Mutating a nanobody against an ArsR family regulator

The target was an ArsR family transcriptional regulator from Chitinophagaceae, possibly a single domain of it: MLNKPSVPTEGNNAPLLQGEELQLRKAHYLLKALDHRLRIDMILFIHDKGSCTVTDIFISFRLVQAVASQHLAILRRANLVHTERQGKNIYYSLNYPRLNQMLHLIGGLS

The starting nanobody, numbered sequentially along its chain: QVQLVESGGGLVQAGGSLRLSCAASGSITGILARGWYRQAPGKQRELVAAIIFSDIKRYADSVKGRFTLSRDNAKNTVYLQMNSLKPEDTAVYYCNVKGERTYWGQGTQVTVSS

Folding the sequences together gives this model.
């Protein structure tokens, strides 16, 4: 987990540090989203289904619904999944351009 | 559309080795995973080995240490090296690629005689 700045620095007009902190926080959420075996398996499951609901996921993975929803929220925050409401149900599908972009970025860090 | 072409299956004695190949006929975008599944008569299809994302390798417990998954990106090909084969490895082996669509090969028979 990245350190939280203790105090914003005002020397040398640290707007660059503020902008870099936002980018680092976004990168943290993206990396965290992919750094979990269950969420990787959820991504592969959603891929196989094309589109599915939280019910499809928590049943298939034998999870409590709240746990499945928490993991899906992490994926959604990272912009790795799309949602579409159809009646009472919310359908999840993968954001393939974003996944590919993230995988290329992660591979470049090595 | 992209097609997956499998080769390398056949009959082999227990303790022997086989190398399966799976070539894609063209580019697949957004590849999340590629690898091999197998299905023995009367059993459900199971994952054997996969490369997930760029380089996360997963193996079924029953094949760890004996099977090695590799790829040649220049040839759009995935390989499964199967060593120390057992009669329990007898199955139809299917190549699978998960990109913007899920692609399956037609399957190649592997038979391990005791």
């Amino acid at each position: 987990m990245l350190n939280k700045p203790s105090v914003p620095t005002e020397g040398n007009n640290a707007p660059l540090l503020q902008g870099e902190e936002l980018q680092l926080r976004k990168a943290h959420y993206l990396l965290k989203a992919l750094d979990h075996r269950l969420r990787i398996d959820m991504i592969l499951f959603i891929h196989d289904k094309g589109s599915c609901t939280v019910t499809d996921i928590f049943i298939s993975f034998r999870l409590v619904q709240a746990v499945a929803s928490q993991h899906l929220a992490i994926l959604r925050r990272a912009n790795l999944v799309h949602t579409e409401r159809q009646g009472k149900n919310i359908y999840y599908s993968l954001n393939y351009p974003r996944l590919n972009q993230m995988l290329h970025l992660i591979g470049g860090l090595s | 559309q992209v097609q997956l072409v499998e080769s390398g299956g056949g009959l082999v004695q227990a303790g022997g080795s086989l190398r399966l190949s799976c070539a894609a006929s063209g580019s697949i975008t957004g590849i999340l995973a590629r690898g091999w599944y197998r299905q023995a008569p009367g059993k459900q299809r199971e994952l054997v080995a996969a490369i997930i994302f760029s380089d996360i390798k997963r193996y079924a417990d029953s094949v760890k240490g004996r099977f090695t998954l590799s790829r040649d990106n220049a040839k759009n090909t995935v390989y499964l090296q199967m060593n120390s084969l057992k009669p329990e490895d007898t199955a139809v082996y299917y190549c699978n690629v998960k990109g913007e669509r899920t692609y399956w090969g037609q399957g190649t028979q592997v038979t391990v005689s005791s």

All structures and binding effects described here were computed, and none was measured.

The first variant was S54V, in CDR2. Ser54 had no contacts that could be assigned, because the starting nanobody could not be placed reliably on the target. The mutation was predicted to strengthen binding, and this variant became the parent. The complex now had a defined pose, with Val54 resting against the target's helical residues Ile106 and Gly107. A small nonpolar side chain probably suited that surface better than a hydroxyl did.

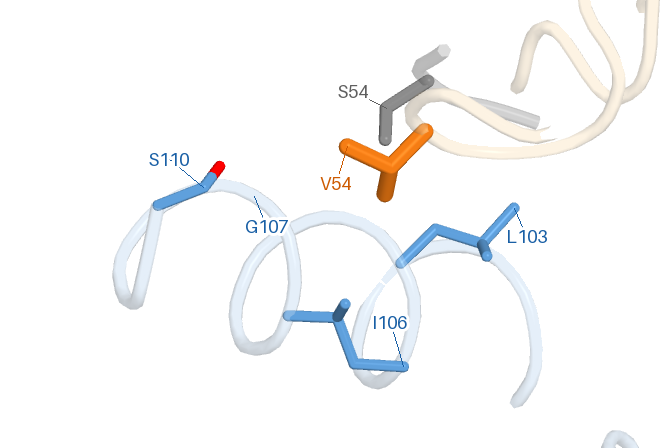
S54V with target Leu103, Ile106, Gly107 and Ser110; in the close-ups the old side chain is gray, the new one orange and the target's residues blue. In every panel, a dashed line is a polar contact in that particular model; the text follows the consensus of the predictions, so the two can differ.

Next came G30A/I31V/G99A. In CDR1, Gly30 had grazed target Asn100 and Ile31 had grazed Leu103, while Gly99 in CDR3 made a backbone hydrogen bond to His47. The variant outperformed the parent in silico, and all three mutations were carried forward. Ala30 lay against target Tyr96 and Asn100, with a backbone hydrogen bond to the latter. Val31 and Ala99 kept the old contacts, and binder Arg58 stopped leaning on target Arg37. The closer fit at position 30 may have helped, as may stiffer loops with fewer glycines, but the contributions could not be separated.

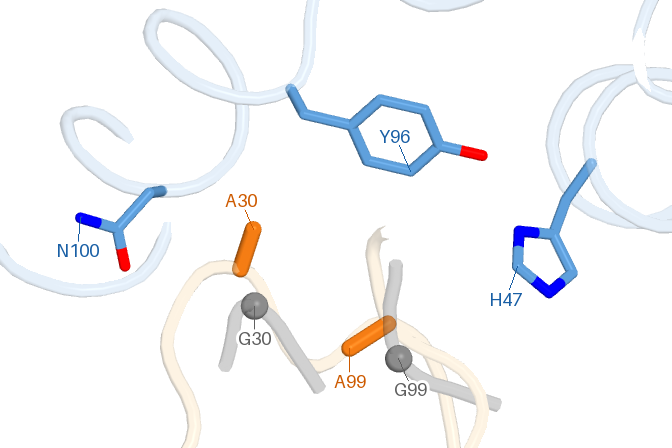
G30A and G99A with target His47, Tyr96 and Asn100.

L32H/V54I/R58F altered CDR1 and CDR2 together. Leu32 had sat against target His47 and Leu99, and Val54 against Ile106 and Gly107. Arg58 had formed a salt bridge with target Asp41, close to the like charge of Arg37. This variant was predicted to bind far worse, and it had no dependable pose. It had made a hydrophobic contact polar, enlarged another and removed a charge pair, any of which could have been responsible.

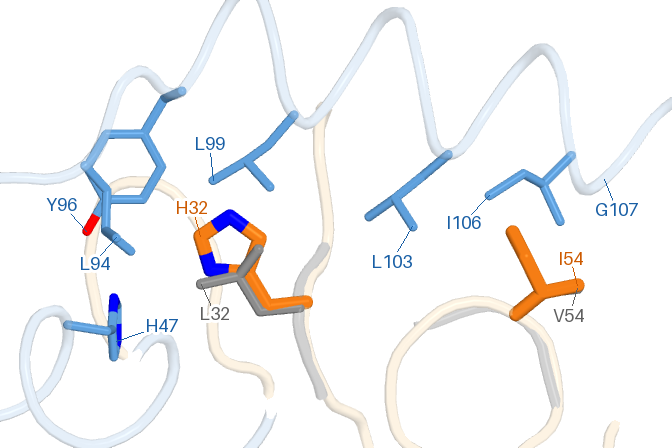
V54I and L32H laid onto the parent's pose, with target His47, Leu94, Tyr96, Leu99, Leu103, Ile106 and Gly107.

A30F/L32I/K98S replaced the alanine beside target Tyr96 and Asn100, the leucine against His47 and Leu99, and a CDR3 lysine that lay along His47 and formed a salt bridge with Asp48. It badly underperformed in silico, with no trustworthy placement on the target. A phenyl ring may have been too large for position 30, though the reshaped residue 32 or the missing salt bridge could also have mattered.

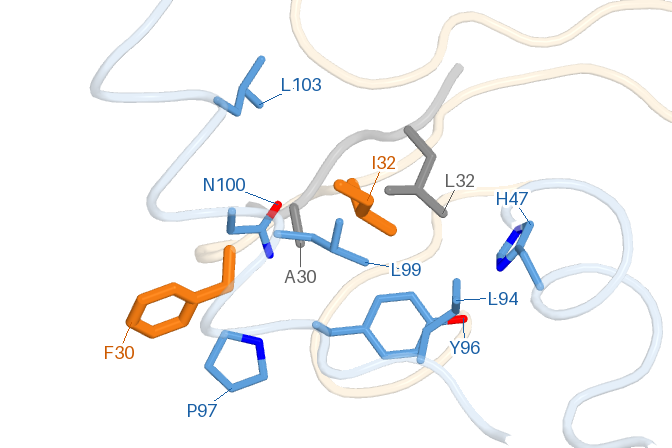
L32I and A30F with target His47, Leu94, Tyr96, Pro97, Leu99, Asn100 and Leu103.

R58L changed only the arginine that paired with target Asp41 and sat near Arg37. The mutation was predicted to weaken binding greatly, and the pose became uncertain. Leucine would have relieved any repulsion from Arg37, but it could not pair with the aspartate. The salt bridge was apparently worth more than the neighboring positive charge cost.

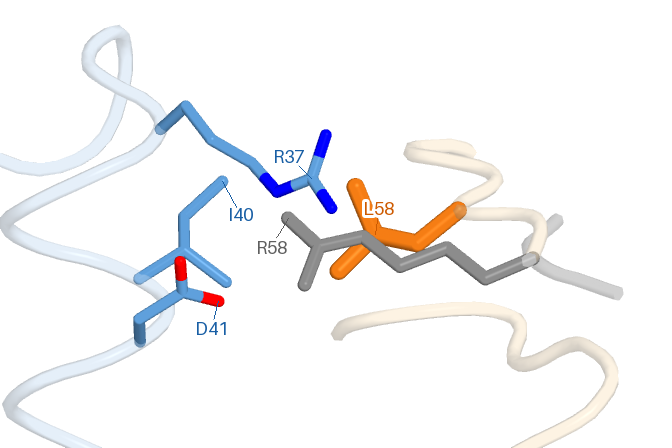
R58L with target Arg37, Ile40 and Asp41.

In T29H/K98T/E100M, the outgoing residues were Thr29 in CDR1, which brushed target Asn100, Lys98, with its contacts to His47 and Asp48, and Glu100 in CDR3, which rested on Tyr96. Predicted binding was far worse, and no reliable complex emerged. Threonine could not have reproduced the lysine's salt bridge, but that loss was entangled with two other mutations.

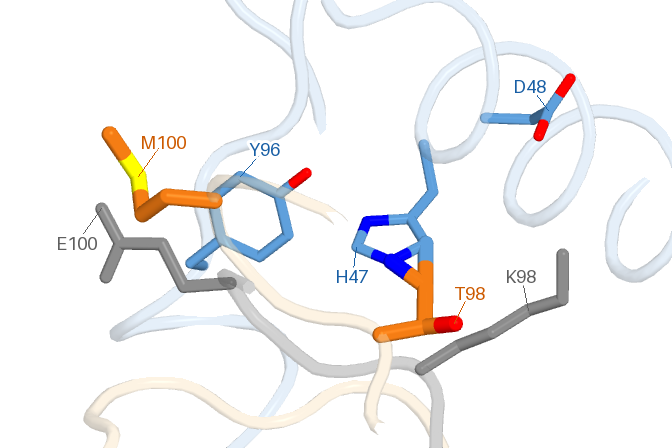
K98T and E100M with target His47, Asp48 and Tyr96.

V54I by itself added one methylene to the side chain facing target Ile106 and Gly107. The variant underperformed the parent by a wide margin in silico and could not be positioned with confidence. Since valine had also beaten serine, the site seemed to need a nonpolar group of closely defined size, perhaps because residue 54 lay so near the helix backbone at Gly107. This mutation could have sufficed to spoil L32H/V54I/R58F, which therefore said little about His32.

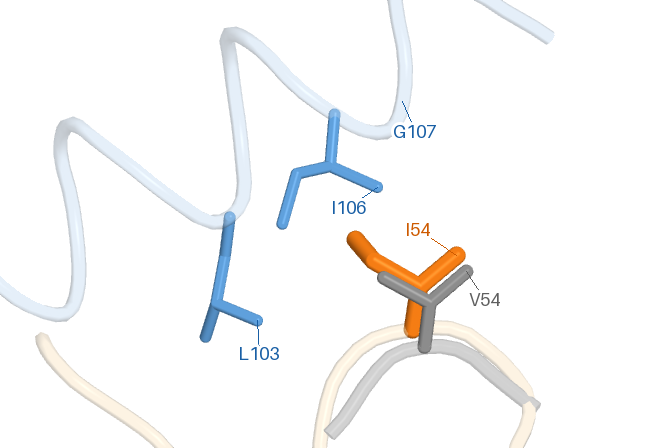
V54I with target Leu103, Ile106 and Gly107.

I52F/F53Q/E100W involved two hydrophobic CDR2 residues. Ile52 had contacted target Leu44, and Phe53 had nestled among Leu34, Ile40, Ile43 and Leu103, while Glu100 in CDR3 had met Tyr96. The combination was predicted to weaken binding severely and left the docking unresolved. Putting a polar amide into that greasy patch was a likely cause, although the larger rings at positions 52 and 100 might also have fitted poorly.

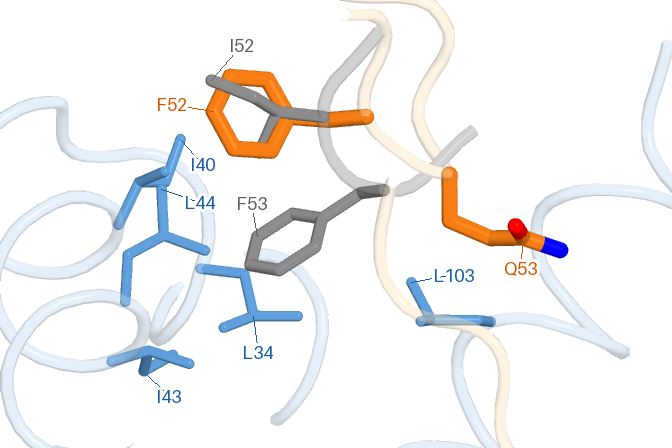
F53Q and I52F laid onto the parent's pose, with target Leu34, Ile40, Ile43, Leu44 and Leu103.

T29S removed a methyl group from a residue that only skimmed target Asn100. Predicted binding was essentially unchanged, and the parent was retained. Ser29 made the same glancing contact, suggesting that the methyl had contributed little.

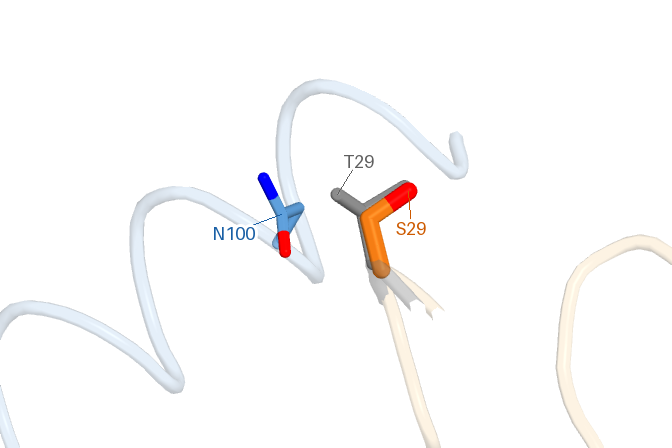
T29S with target Asn100.

E100F put an aromatic ring in place of the glutamate that lay against target Tyr96. The variant was predicted to bind much worse, and its pose was no longer credible. A ring beside a tyrosine can stack, but here the glutamate's flexibility or charge apparently mattered more. Its one contact did not explain so large an effect. The result also cast suspicion on the methionine and tryptophan tried there earlier.

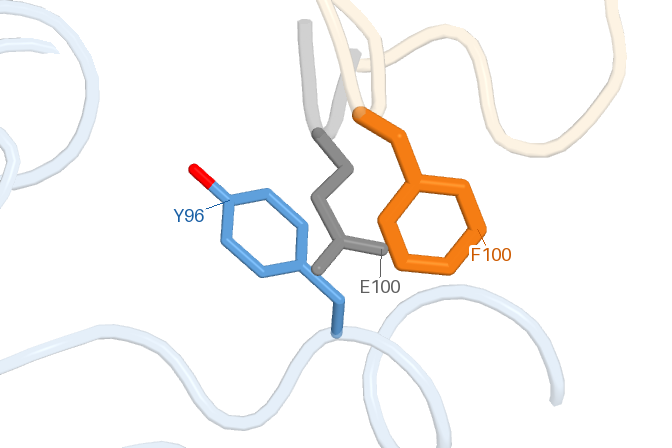
E100F with target Tyr96.

R58M exchanged the arginine near target Asp41 and Arg37 for another long, flexible side chain. It fell far short of the parent in silico, with no well-defined binding mode. Methionine offered much of arginine's reach without its charge and fared like leucine, which strengthened the inference that the pairing with Asp41 was what counted.

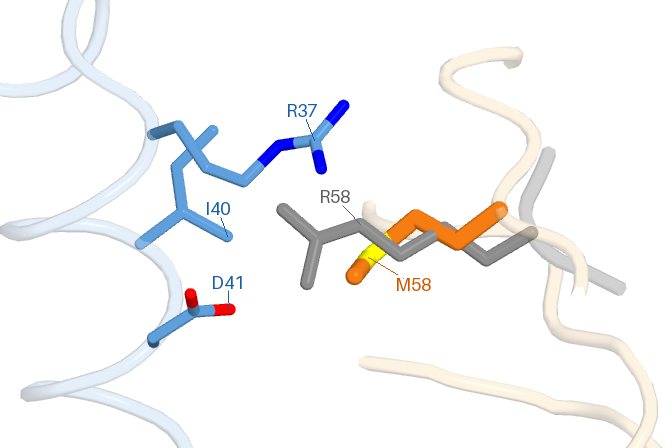
R58M with target Arg37, Ile40 and Asp41.

A30S/I52V/E100T touched all three loops, at the alanine against target Tyr96 and Asn100, the isoleucine against Leu44 and the glutamate against Tyr96. The variant was predicted to bind worse. Ser30 kept its contact and backbone hydrogen bond with target Asn100 but lost Tyr96, Val52 still reached Leu44, and Thr100 only grazed His47 and Tyr96. Looser contact around the tyrosine was one possible reason, though no single mutation could be blamed.

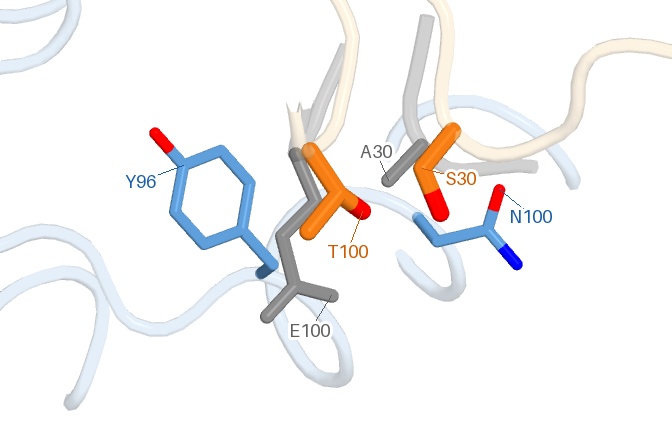
A30S and E100T with target Tyr96 and Asn100.

A30N/K98N/E100L again replaced Ala30 and Glu100, both neighbors of target Tyr96, this time along with Lys98, the partner of His47 and Asp48. It underperformed heavily in silico, and its position on the target could not be established. Like the other variants lacking Lys98, it had given up the Asp48 salt bridge. The larger residue at 30 and the hydrophobic one at 100 were equally plausible culprits.

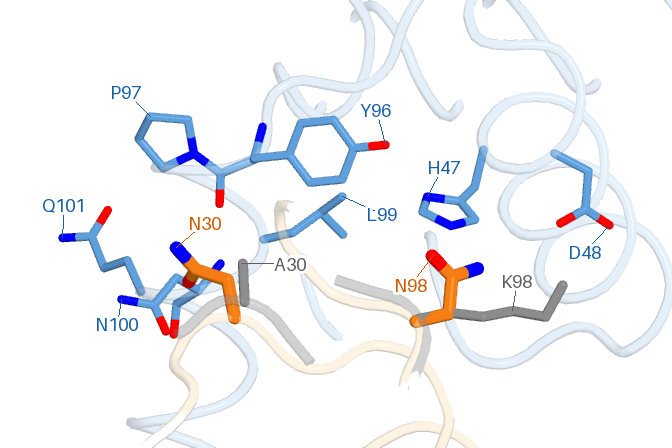
A30N and K98N laid onto the parent's pose, with target His47, Asp48, Tyr96, Pro97, Leu99, Asn100 and Gln101.

R101G removed a CDR3 side chain that had made no lasting contact with the target. The mutation was predicted to strengthen binding, and the variant became the new parent. Gly101 lightly touched target His47, and binder Arg58 once more lay against Arg37. These small changes did not clearly account for the gain. Glycine may have let the loop settle more comfortably, or shedding a bulky, charged side chain may have helped.

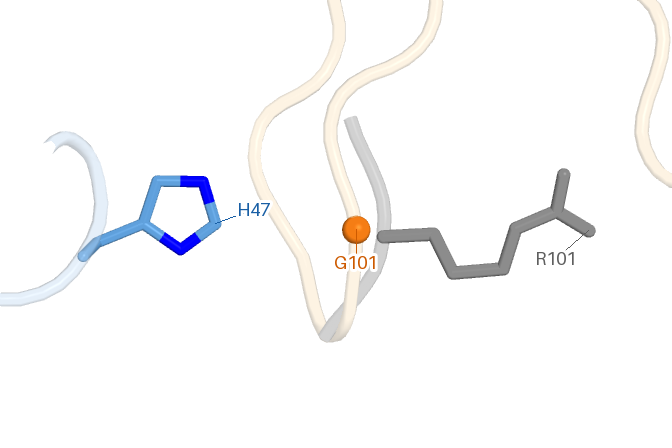
R101G with target His47.

T29N/F53V/I56F changed Thr29, at the fringe of target Asn100, Phe53, amid Leu34, Ile40, Ile43 and Leu103, and Ile56 in CDR2, which brushed Ile40. This variant underperformed the parent in silico. Asn29 met target Asn100 more fully, Phe56 lay against Arg37, and binder Leu32 picked up Ile43. However, Val53 reached only Ile40, binder Val54 lost Gly107, and Arg58 no longer leaned on Arg37. The added contacts probably could not make up for an underfilled hydrophobic patch.

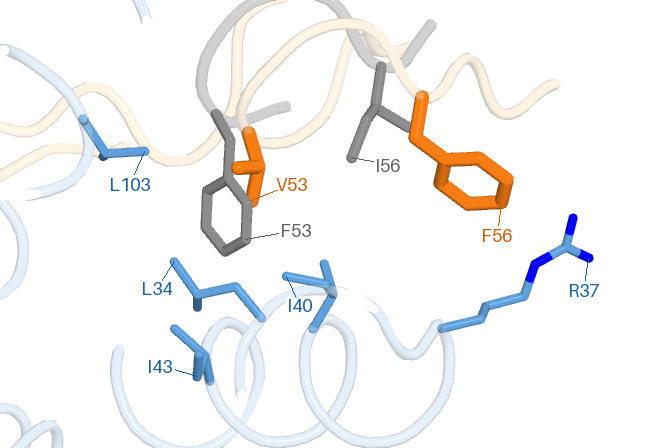
F53V and I56F with target Leu34, Arg37, Ile40, Ile43 and Leu103.

V54T/I56V/T102V altered the valine on target Ile106 and Gly107, the isoleucine just touching Ile40, and a CDR3 threonine hydrogen-bonded to His47. It was predicted to bind far worse, although it still had a defined pose. Thr54 held only Ile106, Val56 had no persistent contact, and Val102 touched His47 without the hydrogen bond, while binder Ile52 gained Ile40. A hydroxyl had been added at a nonpolar site and removed from a polar one, and either could have been costly.

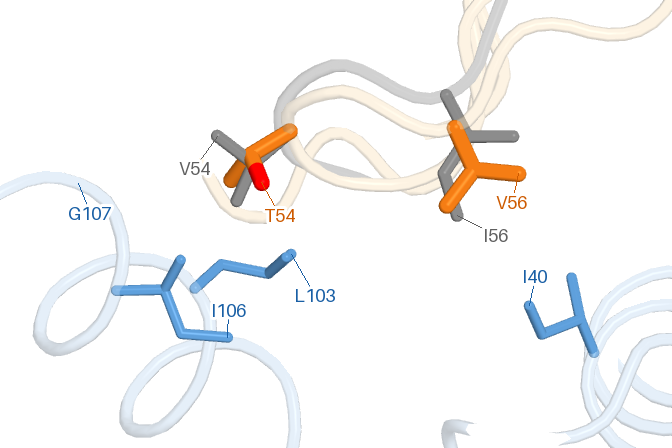
V54T and I56V with target Ile40, Leu103, Ile106 and Gly107.

A30S alone added a hydroxyl to the alanine that contacted target Tyr96 and Asn100. It was predicted to weaken binding. As before, Ser30 kept the contact and backbone hydrogen bond with Asn100 but lost Tyr96. The site seemed to prefer a plain methyl group, and this mutation may have explained much of the decline in A30S/I52V/E100T.

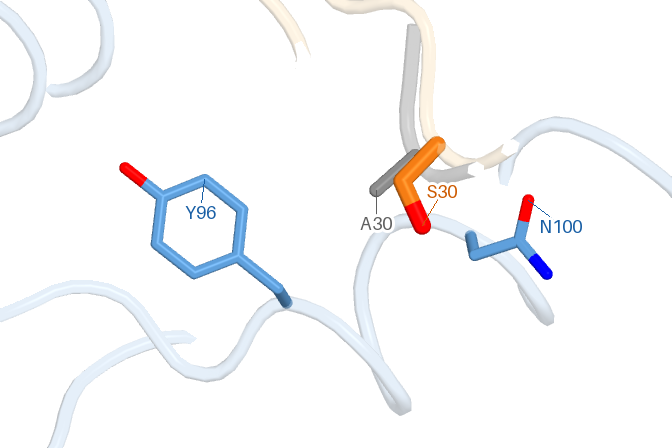
A30S with target Tyr96 and Asn100.

V31A trimmed a CDR1 residue that made only slight contact with target Leu103. The variant performed about as well as the parent in silico and was not adopted. Ala31 still grazed Leu103, while neighboring Ala30 gained target His104 and lost both Tyr96 and its hydrogen bond to Asn100. The loop could apparently trade these contacts at little cost, so losing Tyr96 was probably not the whole explanation for A30S.

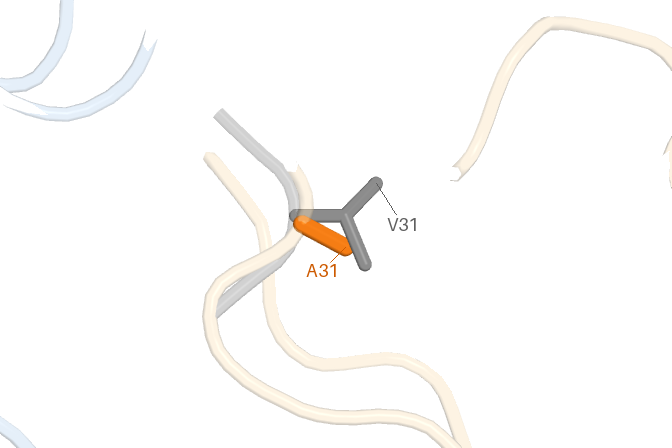
V31A, with no target residue close enough to be drawn.

The best design overall was G30A/I31V/S54V/G99A/R101G, which was predicted to bind far better than the starting nanobody, with a moderately confident interface: QVQLVESGGGLVQAGGSLRLSCAASGSITAVLARGWYRQAPGKQRELVAAIIFVDIKRYADSVKGRFTLSRDNAKNTVYLQMNSLKPEDTAVYYCNVKAEGTYWGQGTQVTVSS

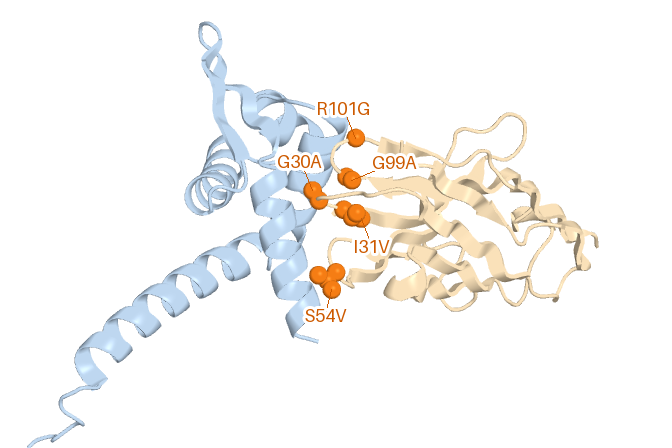
The whole final complex, with the target pale blue, the binder pale orange and the side chains that differ from the start as orange spheres.

Taken together, the predictions favored a closely fitted hydrophobic center on this largely helical site. Binder Phe53 filled the patch of target Leu34, Ile40, Ile43 and Leu103, supported by Ile52 on Leu44 and Leu32 on His47 and Leu99, although these three were changed only in combinations. The evidence was more direct for small nonpolar side chains at two other binder positions. Valine was preferred at 54, against target Ile106 and Gly107, and alanine at 30, beside Tyr96 and Asn100.

Around that center, the predictions favored keeping the binder's polar partners: Arg58 for target Asp41 and, less directly shown, Lys98 for Asp48, with Thr102 and the Ala99 backbone hydrogen-bonding to His47. Glutamate was the best residue tried at binder position 100, glycine was preferred to arginine at 101, and positions 29 and 31 tolerated trimming. The changes to avoid were extra bulk or a hydroxyl at 30 or 54, a smaller or polar residue at 53, and hydrophobic replacements for Arg58 or Glu100.